# Shaping a nanobody against a Rhodospirillaceae DUF4440 protein

The chemical problem at this site was to cover nonpolar side chains while still satisfying the polar groups among them. The target, a DUF4440 domain-containing protein from a Rhodospirillaceae bacterium, presented aromatic and aliphatic residues on helices and strands, bordered by loops carrying proline, asparagine and serine.

Target sequence: MSERDAVLFCNDAFYAAFAGRDVDAMESLWAKVDDVSVIHPGWEPLFGRDAVIESWVGILSNENSPAIECRAARAVVRGESATVVCFEEIEGNFLVATNLFVKQDGAWRMTHHQAAPTSGRPSPEDQDQPPSIN

Starting nanobody (VHH): QVQLAETGGGLVQPGGARTLSCAASESGLMTLSVGWYRQAPGKPRELVAEIDLFAIITYGDSLKGRFTISRDNAANTVNLQMNNLAPEDTALYYCNAVIPVKRGTRDYWGQGTQVTVSS

Computed backbone of the complex, before any changes:
Amino acid sequence: MSERDAVLFCNDAFYAAFAGRDVDAMESLWAKVDDVSVIHPGWEPLFGRDAVIESWVGILSNENSPAIECRAARAVVRGESATVVCFEEIEGNFLVATNLFVKQDGAWRMTHHQAAPTSGRPSPEDQDQPPSIN
Amino acid sequence: QVQLAETGGGLVQPGGARTLSCAASESGLMTLSVGWYRQAPGKPRELVAEIDLFAIITYGDSLKGRFTISRDNAANTVNLQMNNLAPEDTALYYCNAVIPVKRGTRDYWGQGTQVTVSS
């Protein structure tokens, strides 16, 4: 498995943890360092592992939170760092996301998640996967 | 193009209850937040309650659990249930929605609905 494929697999695991509302899986995906961060859509930035994980606990524990599906993920690997840019589909609308990873003890771990509103949509040329089934 | 309309205001006696409703002119829009604000005479506008994209709810500090915000998907409204109203709750209540647009986001505000609690 190439490093690019390994990063994309970890990115898929992040969205699977979200879809399953799996707090333990989400916590395990995030790097075990304090210099992690998240910018949820419309939120102020959160810095530090405790704040980041607390935000995910709140979001994943809320049964009314909408489903989010990753579309058209693209990964770039540079040594032991990686960036994935993708679309996040919510009920027919899209966010764009940037997910940053570092290689930690032989495994890719998330260090940053940022999602922002967009009027754009994934193009057919950008899609790496079939459209989600709803 | 998005328009918000508030309903449910009026005169109410102390200890009474009211439900305010906010309807949008368009359905199916992604909103980063939808919420209620109020402005009493001579006071700054303050947050009453908001519900965000993840359905996380934030209430204003002064409300002590008396107010509840909820979505009604069948009616396509965001409702504010206000209980145990007191004269200090007298204010013009506004609906706000934060919606993605081509370049960024935009706040949309309703005209406001007056709630008056008689002393």
């Amino acid at each position: 498995m190439s490093e690019r494929d390994a990063v994309l697999f970890c990115n898929d695991a992040f969205y699977a943890a979200f879809a399953g509302r799996d707090v333990d899986a989400m916590e395990s995906l995030w790097a075990k360092v304090d210099d992690v961060s998240v910018i949820h859509p419309g939120w102020e930035p959160l810095f530090g592992r405790d704040a980041v994980i607390e935000s995910w606990v709140g979001i994943l524990s809320n049964e009314n939170s909408p489903a989010i599906e990753c579309r058209a993920a693209r990964a770039v690997v540079r040594g032991e760092s990686a960036t994935v840019v993708c679309f996040e589909e919510i009920e027919g609308n899209f966010l764009v996301a940037t997910n940053l990873f570092v290689k930690q003890d032989g495994a890719w771990r998330m260090t940053h998640h940022q999602a922002a509103p967009t009027s754009g949509r994934p193009s057919p040329e950008d899609q790496d996967q079939p459209p989600s089934i709803n | 193009q998005v328009q918000l309309a508030e309903t449910g205001g009026g005169l109410v006696q102390p200890g009474g209850a009211r439900t305010l409703s906010c309807a949008a002119s368009e359905s199916g829009l992604m909103t980063l937040s939808v919420g209620w604000y109020r402005q009493a005479p001579g006071k700054p506008r303050e947050l009453v309650a908001e519900i965000d994209l993840f359905a996380i709810i934030t209430y204003g500090d002064s409300l002590k659990g008396r107010f509840t915000i909820s979505r009604d998907n069948a009616a396509n409204t965001v409702n504010l249930q206000m209980n145990n109203l007191a004269p200090e709750d007298t204010a013009l209540y506004y609906c706000n929605a934060v919606i993605p647009v081509k370049r960024g986001t935009r706040d949309y505000w309703g005209q406001g609905t007056q709630v008056t609690v008689s002393s």

All structures and effects on binding described here were computed, and none was measured. Residues are numbered sequentially along each chain, without an antibody numbering scheme. Each round altered the nanobody and compared the result with the incumbent, the best design up to that point.

## Round 1: L29V, M30P, D52R, F54Y

In CDR1, L29 grazed target N93, and M30 lay against target N93, F94 and L95. In CDR2, D52 hydrogen-bonded to target W43, while F54 contacted target F18, H40, P41 and I59 and made a backbone hydrogen bond to N62.

Together the changes were predicted to be strongly deleterious. No reliable complex emerged. Charge reversal beside the tryptophan or a proline constraining CDR1 could have been responsible, but neither was isolated.

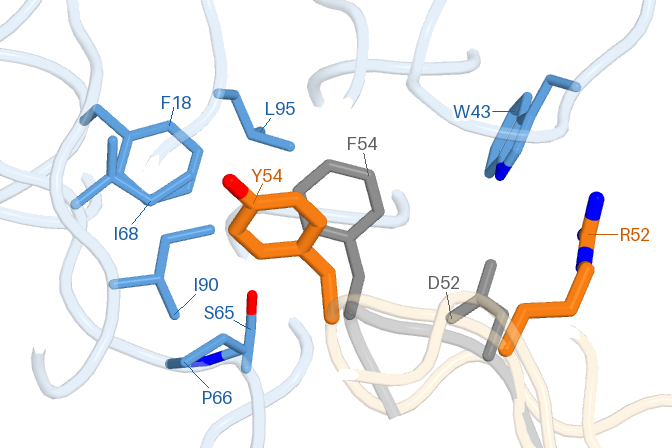
F54Y and D52R overlaid on the incumbent's pose near target F18, W43 and I90, with old side chains gray, new ones orange and target residues blue. Here and below, any dashes link polar atoms that lie close in one sampled model; only those that persist from model to model count as bonds in the text.

## Round 2: L32Q

CDR1 residue L32 lightly touched target P41, G42 and P117. With glutamine there, the modelled interaction got weaker. Q32 only brushed P117, and its neighbours rearranged: M30 traded target N93 and L95 for E91, T31 met target I90 and N93, and L53 left I90. An amide may have suited this proline-lined spot less well than leucine.

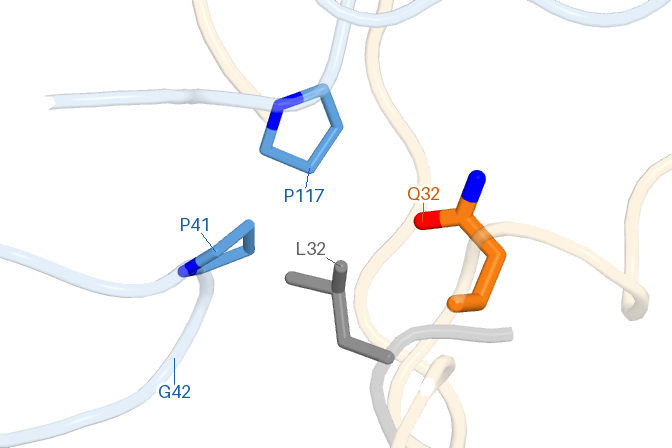
L32Q beside target P41, G42 and P117.

## Round 3: G28L, F54K, A55R, K102M

The backbones of G28 and A55 hydrogen-bonded to target N93 and N62, respectively, and A55 also touched target N64. F54 occupied the patch around target F18, and K102 in CDR3 skimmed target S119.

This variant was expected to be a much weaker binder, and its placement was uncertain. Putting lysine's charge into a largely nonpolar patch was one plausible cost.

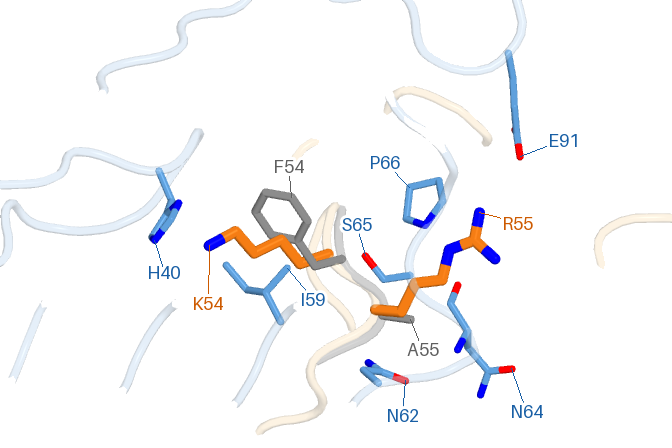
F54K and A55R superimposed on the incumbent's pose, with target H40, I59, N62 and E91.

## Round 4: L32Y, D52S, I56N, T105I

L32 sat loosely by target P41, G42 and P117, D52 bonded to target W43, I56 rested on target I59, and T105 grazed target P117.

The set was predicted to be harmful and gave no dependable pose. Serine may have been too short to replace aspartate's hydrogen bond, though the other changes could equally have mattered.

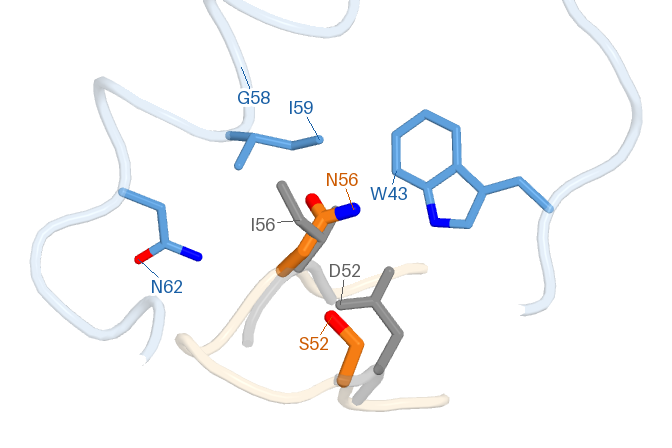
I56N and D52S laid onto the incumbent's pose near target W43, I59 and N62.

## Round 5: F54M

The F54 ring contacted target F18, H40, P41 and I59. Methionine was predicted to be neutral, and the incumbent stayed. M54 kept P41 and I59 and reached target P66, but lost F18, H40 and the backbone bond to N62. A flexible nonpolar chain could apparently substitute for the ring in this design.

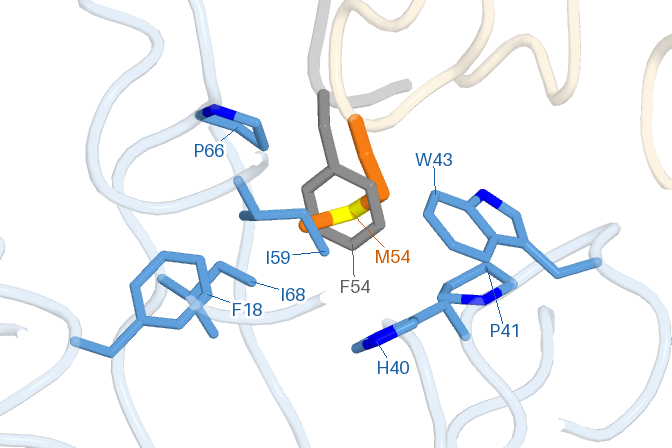
F54M among target F18, H40, P41, I59 and P66.

## Round 6: M30Y, F54Y, A55Y, P100V

M30 lay along target N93, F94 and L95, and F54 filled the patch by target F18. A55 met target N62 and N64, and P100 in CDR3 rested on target P117.

The variant was predicted to bind far more tightly and became the incumbent, carrying all four changes forward. Y30 kept N93 and F94 and hydrogen-bonded to the F94 backbone. Y54 added target I90. Y55 extended over target S65, P66 and E91, hydrogen-bonding to E91, and V100 added target S119. Elsewhere, I56 met N62 and G28 lost its bond to N93.

Tyrosine probably suited this mixed surface by pairing a broad ring with a hydroxyl, although no single change could be credited. F54Y had also appeared in round 1, so it evidently did not rule out a good fit by itself.

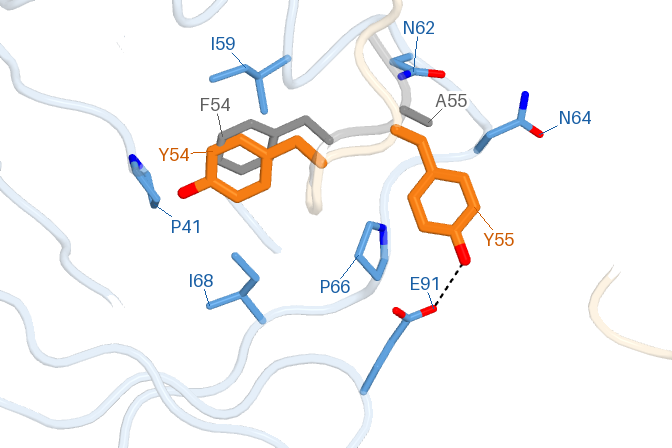
F54Y and A55Y with target P41, I59, N62, P66 and E91.

## Round 7: L32E, L53I, Y55R, V101I

L32 contacted target P117, and L53 nestled against target P41, I90 and L95. Y55 spanned the target's N64–P66 loop and E91, while V101 brushed target S119.

The modelled interaction became much weaker, with no trustworthy arrangement of the chains. New charges at 32 and 55 or altered branching at 53 may have spoiled the fit.

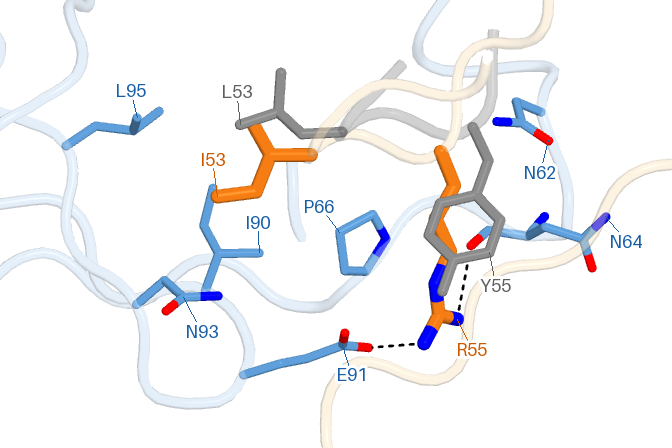
Y55R and L53I near target N64, P66, I90, E91 and L95.

## Round 8: Y30H, D52N, Y54M, Y55F

Y30, D52 and Y55 hydrogen-bonded to the target's F94 backbone, W43 and E91, respectively. Y54 covered the patch between target F18 and I90.

A much weaker binder was expected from this combination, which could not be placed with confidence. Methionine at 54 had been tolerated earlier, so suspicion fell more on the altered hydrogen-bonding groups.

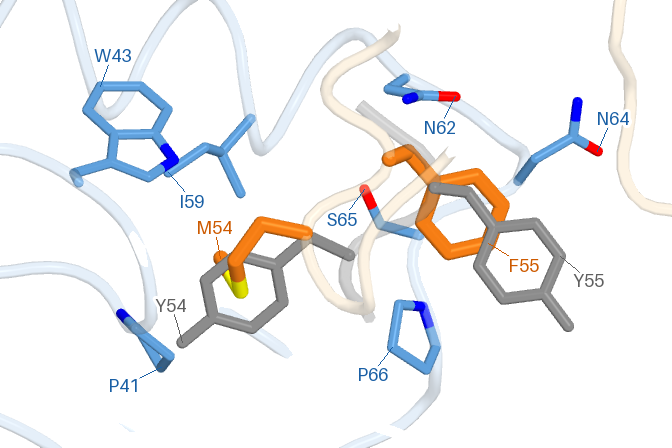
Y54M and Y55F near target P41, I59, N62 and P66.

## Round 9: L53F

L53 fitted against target P41, I90 and L95. This single change was predicted to be highly deleterious. F53 retained I90 and L95 but lost P41. Since both side chains are hydrophobic, shape was the likely cause, with the rigid ring fitting where leucine had sat only poorly.

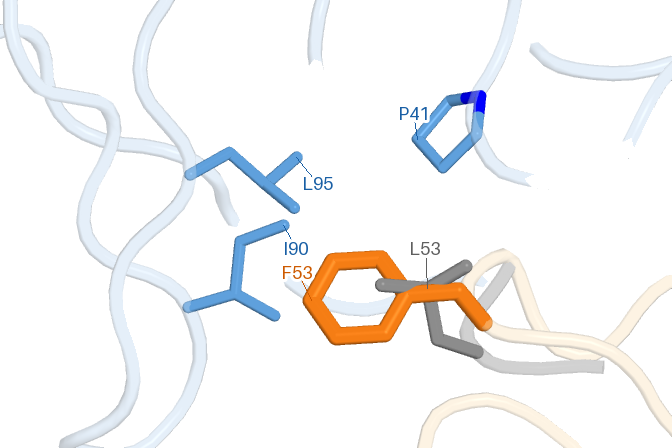
L53F beside target P41, I90 and L95.

## Round 10: Y30N, Y55H, I56N, V101N

Y30 lay on target N93 and F94, and Y55 bridged the target's N64–P66 loop and E91. I56 contacted target W43, I59 and N62, and V101 skimmed target S119.

The variant was predicted to bind much more weakly. Its pose shifted, with N30 hydrogen-bonding to target N93 and the I90 backbone, and H55 to the N64 backbone. N56 and N101 made only glancing contacts. G28 and T31 engaged N93, and T31 also met I90, while L53 and Y54 both left I90. The new polar contacts apparently did not repay the lost nonpolar packing.

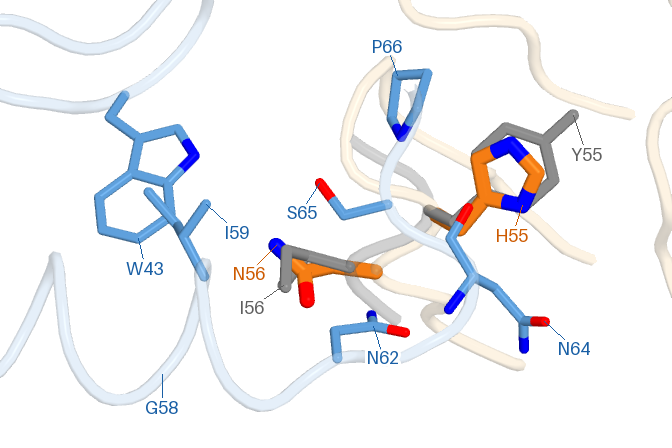
Y55H and I56N with target W43, I59, N62 and N64.

## Round 11: Y30F, Y54F, Y55A, T105S

Y30 bonded to the target's F94 backbone, Y54 reached target I90, and Y55 bonded to target E91. T105 had no persistent partner.

The changes were predicted to be harmful. F30 gained target L95 but lost its hydrogen bond, F54 lost I90, and A55 kept only target N62 and N64. S105 remained out of contact. This supported a collective role for the tyrosines without ranking them.

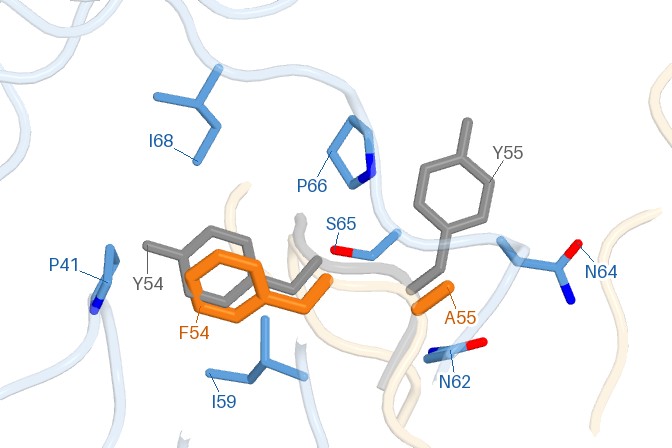
Y54F and Y55A near target P41, I59, N62 and N64.

## Round 12: I56T

I56 lay against target W43, I59 and N62. Threonine was predicted to be beneficial, and it joined the incumbent. T56 contacted only W43. Y54 lost its backbone bond to N62, and Y55 stopped packing against E91 but kept the hydrogen bond. These losses did not explain the improvement.

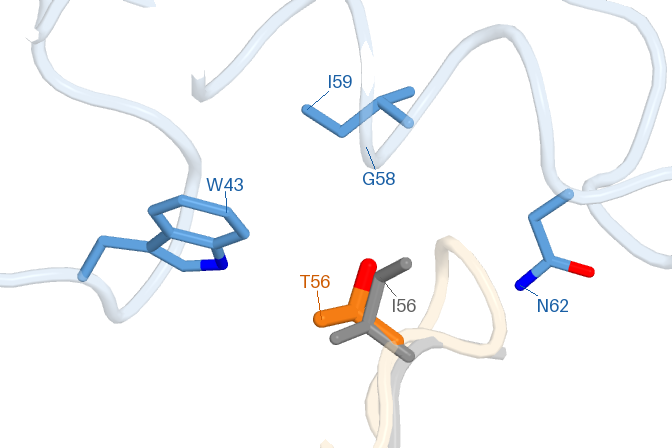
I56T beside target W43, I59 and N62.

## Round 13: Y30N, L53M, Y54W, Y55F

Y30 now touched target P117 as well as N93 and F94. L53 met target P41, I90 and L95, Y54's patch included target I68, and Y55 bonded to target E91.

The modelled interaction weakened sharply, and the pose was unreliable. Tryptophan may have crowded the patch, but the tyrosine hydroxyls at 30 and 55 were removed at the same time.

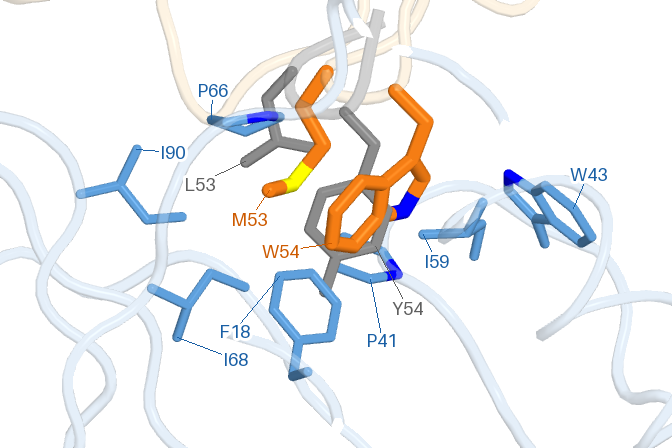
Y54W and L53M among target F18, P41, I59, I68 and I90.

## Round 14: Y30F, D52N, L53E, Y55F

Y30, D52 and Y55 held their hydrogen bonds to target F94, W43 and E91, and L53 sat against target P41, I90 and L95.

Much weaker binding was predicted, with no convincing complex. A carboxylate in leucine's nonpolar surroundings was a likely penalty, perhaps compounded by the missing hydroxyls.

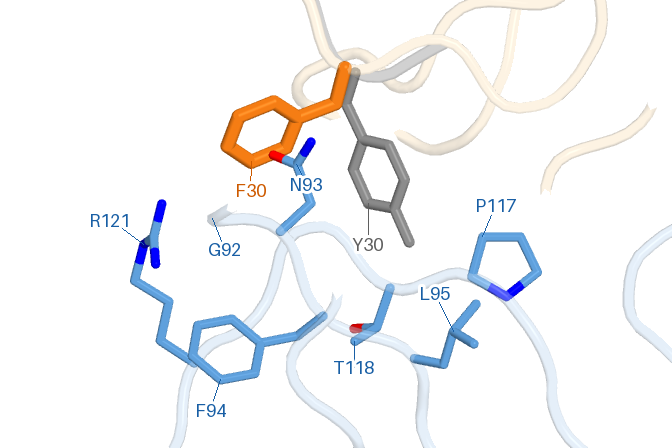
Y30F overlaid on the incumbent's pose by target N93, F94, L95 and P117.

## Round 15: D52E, L53S, Y55F, V101T

D52 bonded to target W43, L53 contacted target P41, I90 and L95, Y55 bonded to target E91, and V101 grazed target S119.

This set was predicted to be very harmful, and no well-defined pose was found. Serine would probably have left leucine's space unfilled, and phenylalanine could not have supplied the bond to E91.

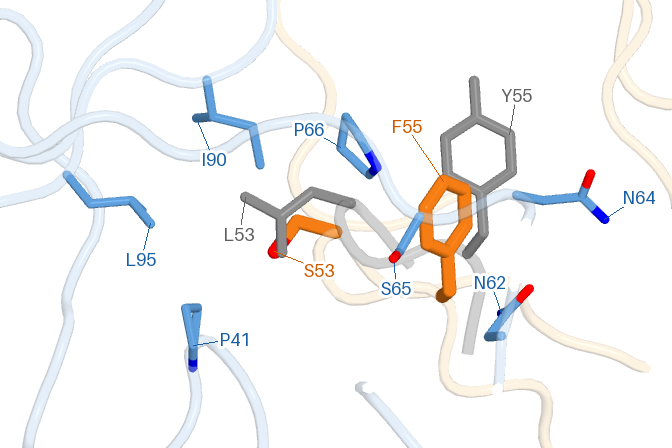
Y55F and L53S superimposed on the incumbent's pose near target P41, N64, P66 and I90.

## The final design: M30Y, F54Y, A55Y, I56T, P100V

The best design came from round 12. It had a confidently modelled interface and was expected to be a far stronger binder than the starting nanobody.

Final sequence: QVQLAETGGGLVQPGGARTLSCAASESGLYTLSVGWYRQAPGKPRELVAEIDLYYTITYGDSLKGRFTISRDNAANTVNLQMNNLAPEDTALYYCNAVIVVKRGTRDYWGQGTQVTVSS

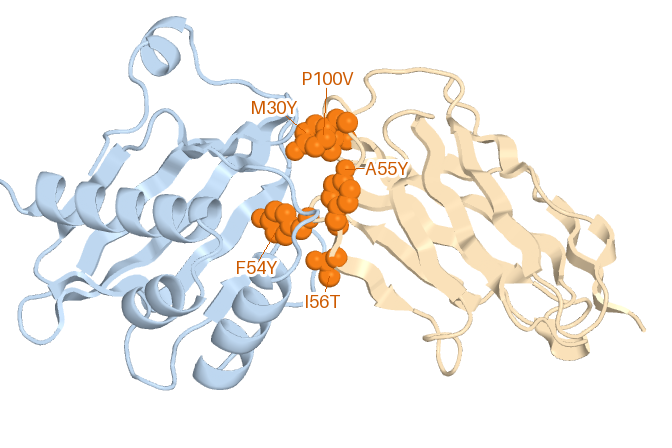
The whole final complex, with the target pale blue, the nanobody pale orange and side chains that differ from the start as orange spheres.

## What this target wants from a binder

The predictions favored an interface centred on CDR2. Leucine suited position 53, against target P41, I90 and L95. Position 54 called for a sizeable, mostly nonpolar side chain on the patch around target F18, P41 and I59. The best design had tyrosine there, and methionine matched phenylalanine in the starting design. Threonine was preferred to isoleucine at 56, beside target W43.

Around that core, the favored design combined packing with hydrogen bonds, from Y30 to the target's F94 backbone and from Y55 to target E91. D52 bonded to target W43, and every variant replacing it fared worse, though always alongside other changes. L32 and V100 covered target P117. Framework R71 formed a salt bridge with target E91, and the K102 backbone bonded to target S119.

The clearest changes to avoid were phenylalanine at 53 and glutamine at 32, each predicted to be deleterious alone. Evidence from combined changes also argued, less firmly, against charges at 53 to 55 and against giving up the tyrosines at 30 and 55.